# Side-chain replacements in a minibinder against dynein axonemal light chain 1

This site on dynein axonemal light chain 1 posed a mixed chemical problem. A strand edge offered backbone hydrogen bonds, the adjoining sheet exposed aliphatic and aromatic side chains, and charged residues lay around both. A binder had to cover the nonpolar surface while compensating any polar groups it took out of water.

The target sequence was: MKKLKILYMSNNLVKDWTEFVKLADLLCLEDLVFVGNPLEEKHFAENNWIEEATKRVPKLKKLDGTPVIKEDEEEEN

The starting 90-residue minibinder was: PNRIIAFNDDFKSIEEGKNAIYLLKNEFDFLVSLYRAGIRPEKMKRIITAAYYLMESVFEIVDDQFPNEVSEPRRIADSMRDTLEEVLNQ

Here is the predicted structure of the unmutated complex.
């Protein structure tokens, strides 16, 4: 379980951040598909899903098929 | 229906890698069938797209581990890409 790199959990019933933040315990998790959960749908409609999710699980490199661009990578040059 | 599919980046054999690809293909096909039946089509389209890109990630892991044994996995991934393009062009 804690070696997981890739997780698909679309069409589940996660509706609040308290459940979502538990994904940060998966230390190797980099690629997540979460589309179709109530939490995602709310924030997708507000145009902030990627931003709010990656703040809470900062190790993600892809979210819902989209590469996550991190601020820190721009600072190195 | 399967609601959670999870992998690490270390398949123990090409057969294990192929099984992961088959599992994602089966989920992808199910979503496409819901989309074509008109069941929440805008939502399904978003999930179908994300599932395809997840397949790309899994394919890269399998190809890196077993580079000369991925002809069937590649055909499956290509078929999924063709289907995604049809879905997006409707």
């Amino acid at each position: 379980m804690k070696k997981l790199k890739i997780l698909y959990m679309s069409n589940n019933l996660v509706k609040d951040w308290t459940e979502f933040v538990k994904l940060a315990d998966l230390l190797c998790l980099e690629d997540l598909v979460f589309v179709g959960n109530p939490l995602e749908e709310k924030h997708f409609a507000e145009n902030n899903w990627i931003e709010e999710a990656t703040k809470r699980v900062p190790k993600l490199k892809k979210l819902d098929g989209t590469p996550v661009i991190k601020e820190d990578e721009e600072e190195e040059n | 229906p399967n609601r959670i599919i999870a992998f690490n980046d270390d398949f123990k054999s090409i057969e294990e890698g192929k099984n992961a690809i088959y599992l994602l293909k089966n989920e992808f096909d199910f979503l496409v069938s819901l989309y074509r039946a008109g069941i929440r089509p805008e939502k399904m389209k978003r999930i179908i797209t994300a599932a395809y890109y997840l397949m790309e990630s899994v394919f890269e892991i399998v190809d890196d581990q077993f580079p000369n044994e991925v002809s069937e996995p590649r055909r499956i991934a290509d078929s999924m890409r063709d289907t995604l393009e049809e879905v997006l062009n409707q």

All structures and outcomes here were computed rather than measured, so every binding effect is a prediction.

The binder's first strand paired with target K5, I6 and Y8, while its second helix lay across the target's sheet. Each candidate was made from, and compared with, the best design at that point, called the parent.

## Y to F at position 53

The model gave essentially unaltered binding for Y to F at position 53. Both rings, projecting from the second helix, rested against target G65, and the phenylalanine variant added a backbone hydrogen bond to target K62. The hydroxyl therefore seemed dispensable, but the starting design remained the parent.

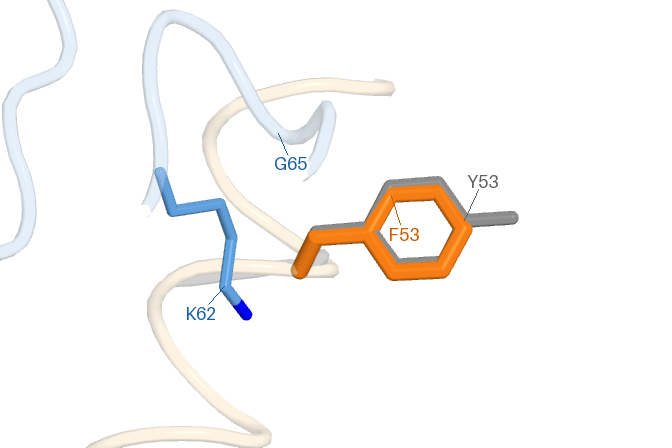
Y to F at position 53, with the old side chain in gray, the new one in orange, and target K62 and G65 in blue. Each close-up shows one of several predicted models, with close polar atoms joined by dashes; the discussion ignores those that don't recur across predictions.

## R to V at position 3 and A to L at position 6

The computed verdict on R to V at position 3 with A to L at position 6 was strongly destabilizing for binding. Binder position 3, in a loop, kept its backbone hydrogen bond to target N12. On the strand, leucine reached target L7 as well as alanine's partner, target L4, while binder I47 lost target S10. The extra bulk may have shifted the docking, though neither replacement was tested alone.

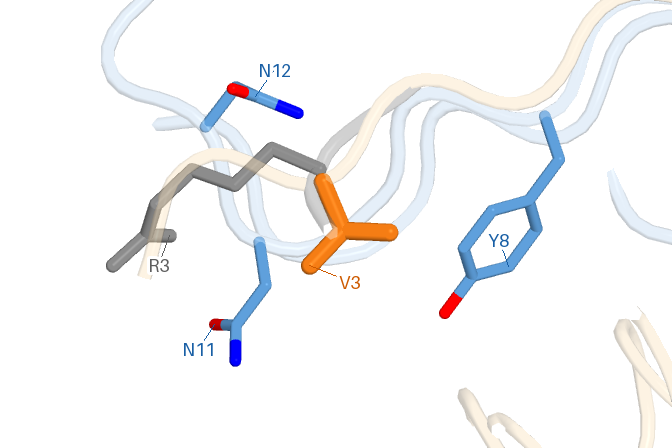
R to V at position 3, with target Y8, N11 and N12.

## K to G at position 43

With K to G at position 43, predicted binding deteriorated sharply. This lysine in the second helix had hydrogen-bonded to target N11, lain against target G36 and formed a salt bridge with target E41. The glycine variant could not be placed reliably on the target. Removing the whole side chain plausibly cost both contact surface and helix stability.

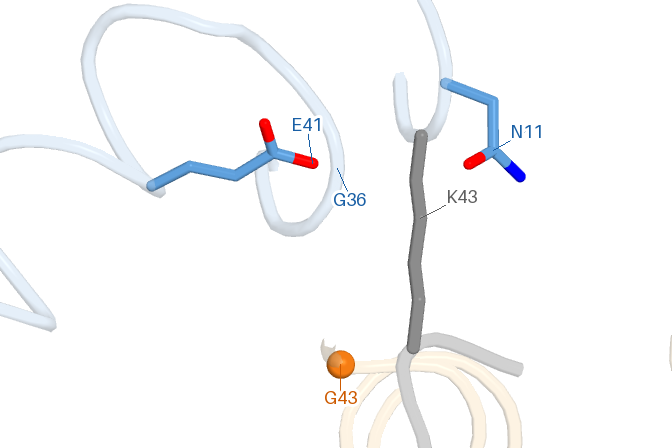
K to G at position 43, with target N11, G36 and E41.

## M to S at position 44 and R to I at position 46

Binding-wise, the candidate with M to S at position 44 and R to I at position 46 was predicted to be impaired. In the second helix, methionine had only grazed target N11, and serine found no lasting partner. Arginine had covered target V35 and F44 and paired with target E40, whereas isoleucine merely brushed that valine, which suggested the costlier loss.

Binder K43 picked up target E40 but released target N11 and G36, and binder D9 lost its salt bridge to target K5.

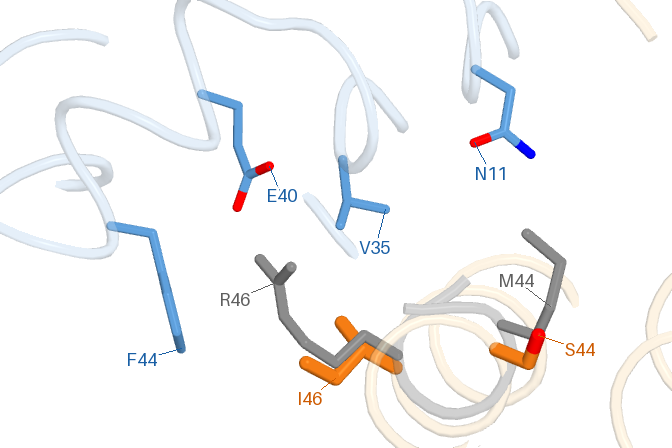
R to I at position 46 and M to S at position 44, with target N11, V35, E40 and F44.

## K to L at position 43 and I to S at position 47

The sequence containing K to L at position 43 and I to S at position 47 was predicted to bind more tightly, and became the parent. Leucine gave up lysine's polar bonds but lay against target G36 and E41. One helical turn along, serine exchanged isoleucine's contacts with target Y8, S10 and V35 for a hydrogen bond to target N11. Binder I61 also lost touch with target I6.

Serine apparently took over lysine's hydrogen-bonding role, while leucine supplied the bulk that glycine had lacked. The gain could be assigned only to the pair.

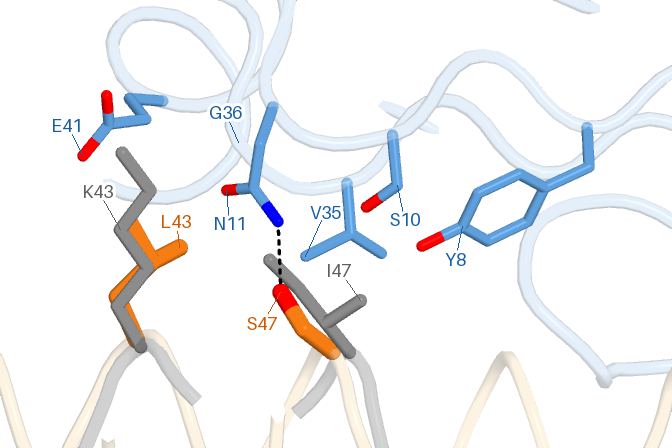
K to L at position 43 and I to S at position 47, with target Y8, S10, N11, V35, G36 and E41.

## D to E at position 9

For D to E at position 9, modelled binding was on par with the parent's. The longer acid, in the loop after the binder's strand, still touched target K5 but no longer formed the salt bridge. That ion pair seemed to contribute little, and the parent was retained.

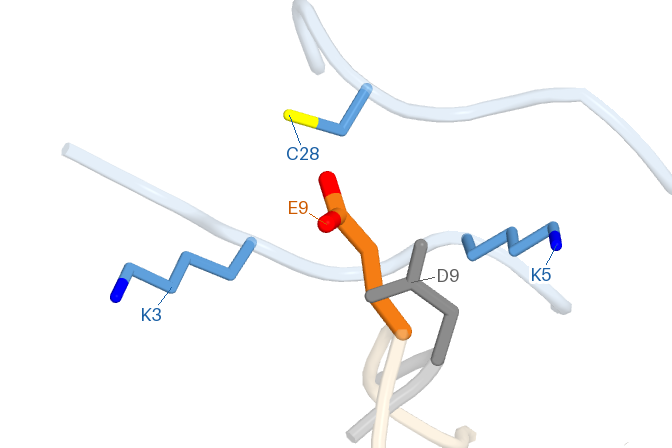
D to E at position 9, with target K3, K5 and C28.

## R to H at position 46 and A to S at position 50

The model returned severely impaired binding for R to H at position 46 with A to S at position 50. Histidine preserved the contacts with target V35 and F44 but, being shorter and mostly neutral, lacked the salt bridge to target E40. Serine kept alanine's contacts with target V33 and D64 and added a hydrogen bond to the latter's backbone. The lost charge, the cost of desolvating a hydroxyl, or both could have been responsible.

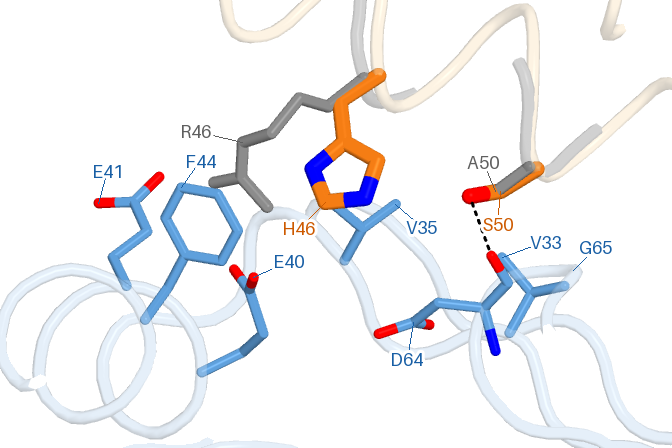
R to H at position 46 and A to S at position 50, with target V33, V35, E40, F44 and D64.

## I to Y at position 5

I to Y at position 5 was computed to stabilize binding and was carried forward. Like isoleucine, this strand tyrosine paired its backbone with target Y8 and leaned against that residue. The new contact arose next door, between binder I4 and target M9. The broader aromatic side chain may have seated the strand more favorably.

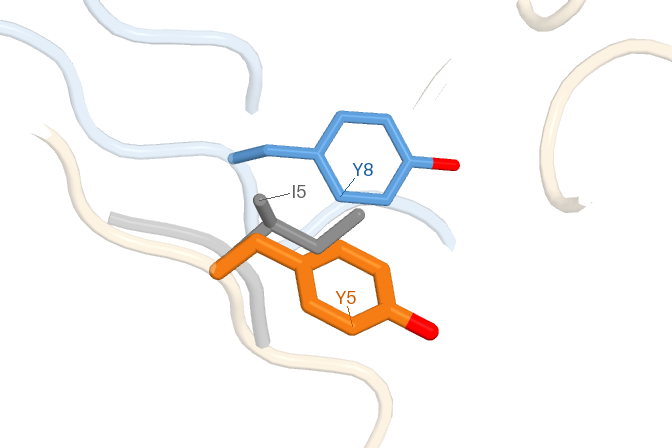
I to Y at position 5, with target Y8.

## A to L at position 50 and L to V at position 54

With A to L at position 50 and L to V at position 54, binding was expected to deteriorate greatly. The new leucine reached target V35 in addition to V33 and D64, but valine only skimmed target I6, Y8 and V33, which the old leucine had covered. Binder Y53 lost target K62 and G65, and binder S57 lost its hydrogen bond to target D31. Adding bulk on one turn and removing it from the next may have tilted the helix.

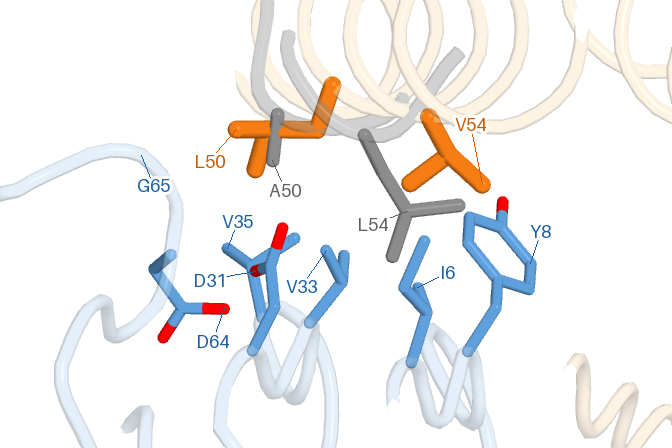
A to L at position 50 and L to V at position 54, with target I6, Y8, V33, V35 and D64.

## L to P at position 54 and S to T at position 57

In predicted binding, the candidate with L to P at position 54 and S to T at position 57 was impaired. Proline retained only target V33 from leucine's patch. Threonine kept serine's hydrogen bonds to target D31 and K62 and also met target I6. Binder A50 slid from target V33 to V35, binder Y53 lost target K62, and binder V58 lost target I6. Proline, lacking an amide hydrogen, probably distorted the helix.

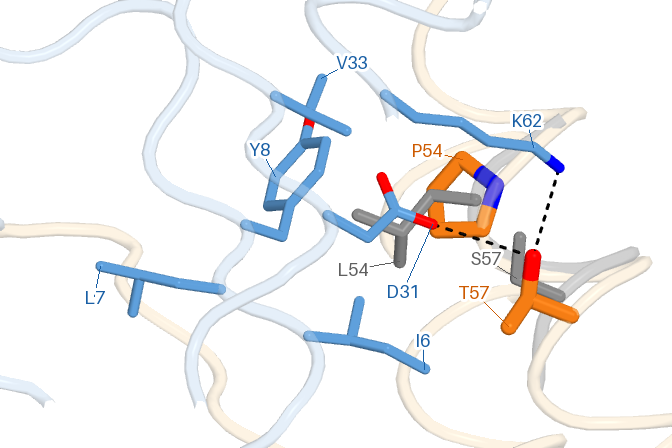
L to P at position 54 and S to T at position 57, with target I6, Y8, D31, V33 and K62.

## A to Y at position 51

The sequence containing A to Y at position 51 bound far more loosely in the prediction. This helix alanine had made only glancing contact with target Y8, and the variant gave no trustworthy docked structure. There was probably too little room for a ring.

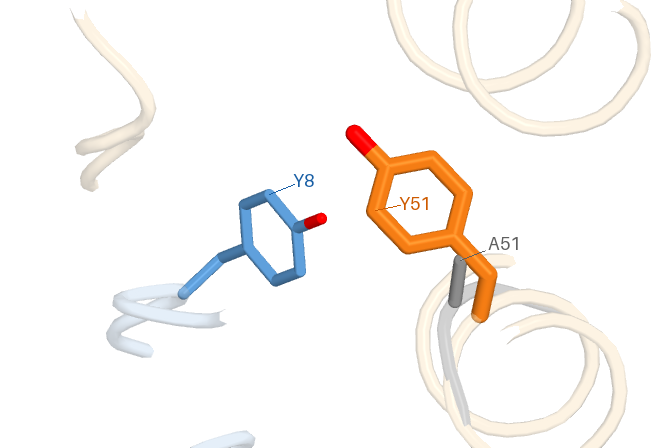
A to Y at position 51, with target Y8.

## A to S at position 50 and V to Y at position 58

For A to S at position 50 with V to Y at position 58, computed binding was weaker than the parent's. Serine held target D64 but lost target V33, while tyrosine, like valine, met target I6. Binder Y53 lost its backbone hydrogen bond to target K62. Either the added polarity or the larger side chain could have disturbed the helix's fit.

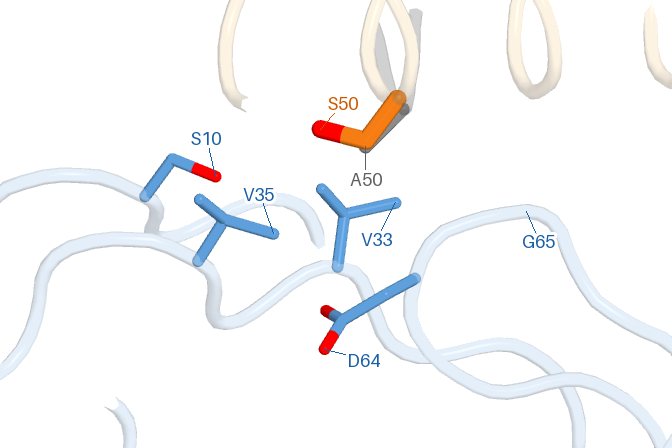
A to S at position 50, with target V33, V35, D64 and G65.

## F to Y at position 7 and R to K at position 40

Modelling F to Y at position 7 with R to K at position 40 indicated impaired binding. Tyrosine preserved the strand's backbone bonds to target K5 and I6 and its packing against the latter. In the binder loop, arginine had formed a salt bridge with target E41, whereas the shorter lysine made no persistent contact. That was the visible loss, although a penalty for the hydroxyl remained possible.

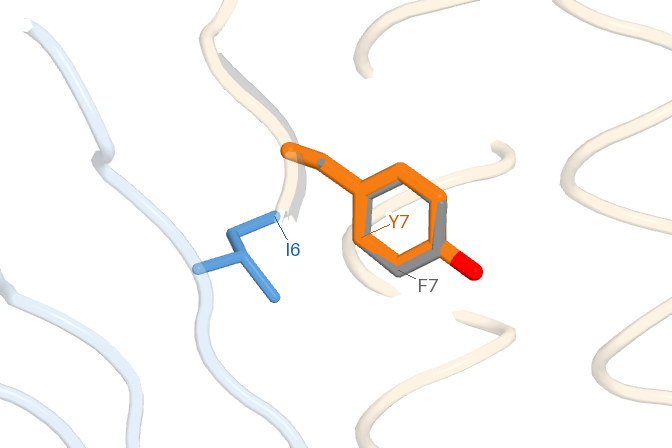
F to Y at position 7, with target I6.

## D to E at position 9, alongside binder Y5

The computed verdict on D to E at position 9, now in the parent carrying Y5, was roughly neutral for binding. Glutamate again stayed against target K5 without aspartate's salt bridge, and it was not adopted.

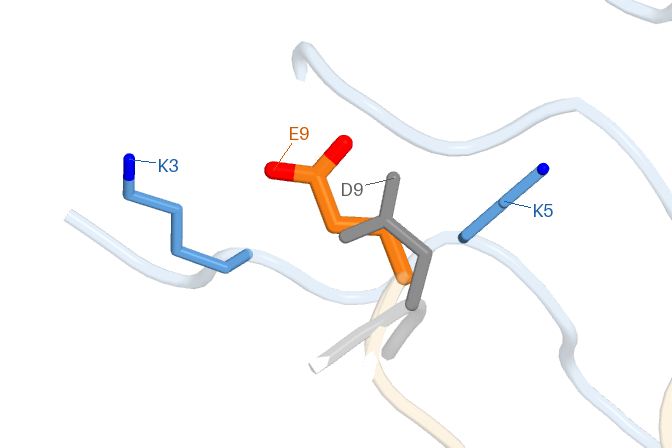
D to E at position 9, with target K3 and K5.

## F to I at position 7

With F to I at position 7, predicted binding fell steeply. Isoleucine kept the backbone bond and packing with target I6 but lost the backbone bond to target K5. Along the helix, binder A50, Y53 and V58 lost target V33, K62 and I6, respectively. The flat ring may have helped hold strand and helix in position together, as a branched side chain could not.

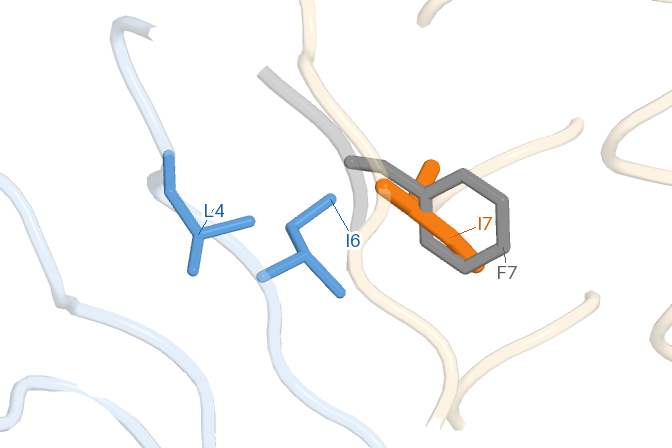
F to I at position 7, with target L4 and I6.

## R to D at position 3 and R to K at position 40

As for binding, the candidate with R to D at position 3 and R to K at position 40 was modelled as impaired. Aspartate maintained the backbone hydrogen bond to target N12, while lysine again failed to replace arginine's bridge to target E41. The recurrence cast suspicion on the lysine without excluding an effect of the charge reversal.

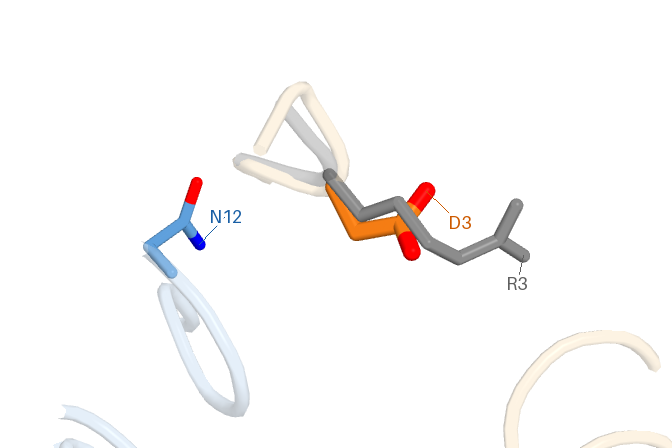
R to D at position 3, with target N12.

## D to E at position 10 and K to D at position 12

The sequence containing D to E at position 10 and K to D at position 12 was predicted to bind more tightly, and both were kept. Neither original loop residue had engaged the target consistently. Now glutamate lay against target K2 and aspartate formed a salt bridge with it. Binder D9 traded its bridge to target K5 for backbone pairing and packing with target K3. A more acidic loop plausibly suited this lysine-rich stretch, though the replacements were not tested separately.

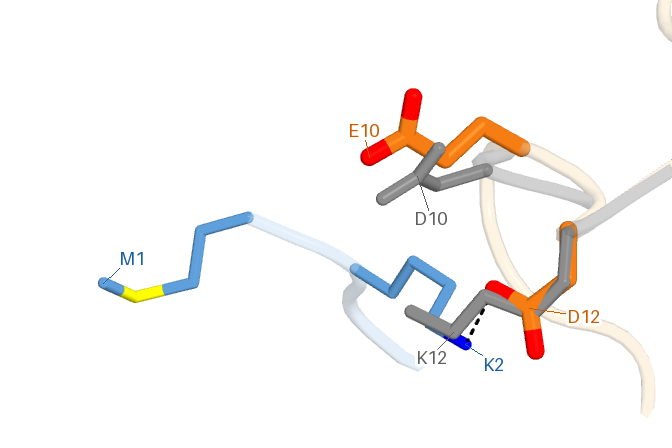
D to E at position 10 and K to D at position 12, with target M1 and K2.

## What the target wanted from a binder

The best design carried Y5, E10, D12, L43 and S47. It ranked far above the start in predicted binding, with a confidently modelled interface.

Its sequence was: PNRIYAFNDEFDSIEEGKNAIYLLKNEFDFLVSLYRAGIRPELMKRSITAAYYLMESVFEIVDDQFPNEVSEPRRIADSMRDTLEEVLNQ

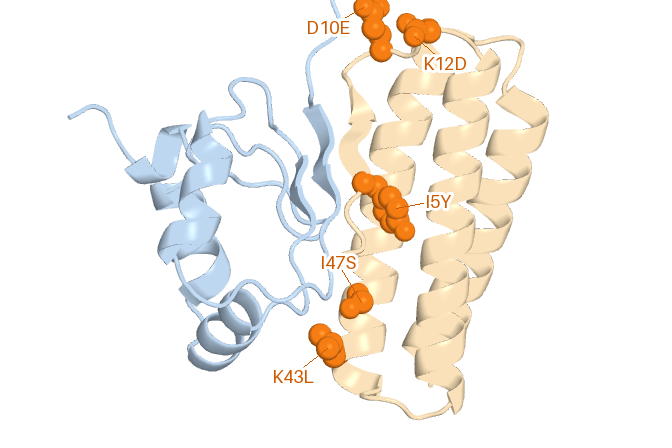
The final complex, with the target in pale blue, the binder in pale orange, and side chains differing from the start as orange spheres.

The predictions favored a binder strand paired with the target's edge and bearing aromatic Y5 and F7, followed by an acidic loop facing target K2 and K3. On the binder's second helix, they favored small A50 and A51, with nonpolar L54 covering target I6, Y8 and V33. Binder L43 and S47 worked as a pair, supplying packing at target G36 and a hydrogen bond to target N11. Around these, the preferred design kept binder R40 and R46 opposite target E41 and E40, and binder S57 hydrogen-bonded to target D31 and K62.

Conservative replacements at binder positions 9 and 53 made little predicted difference. The clearest things to avoid were glycine at 43, tyrosine at 51 and isoleucine at 7. Enlarging binder A50, shortening L54, or replacing R3, R40 or R46 was also disfavored, although that evidence came only from paired replacements.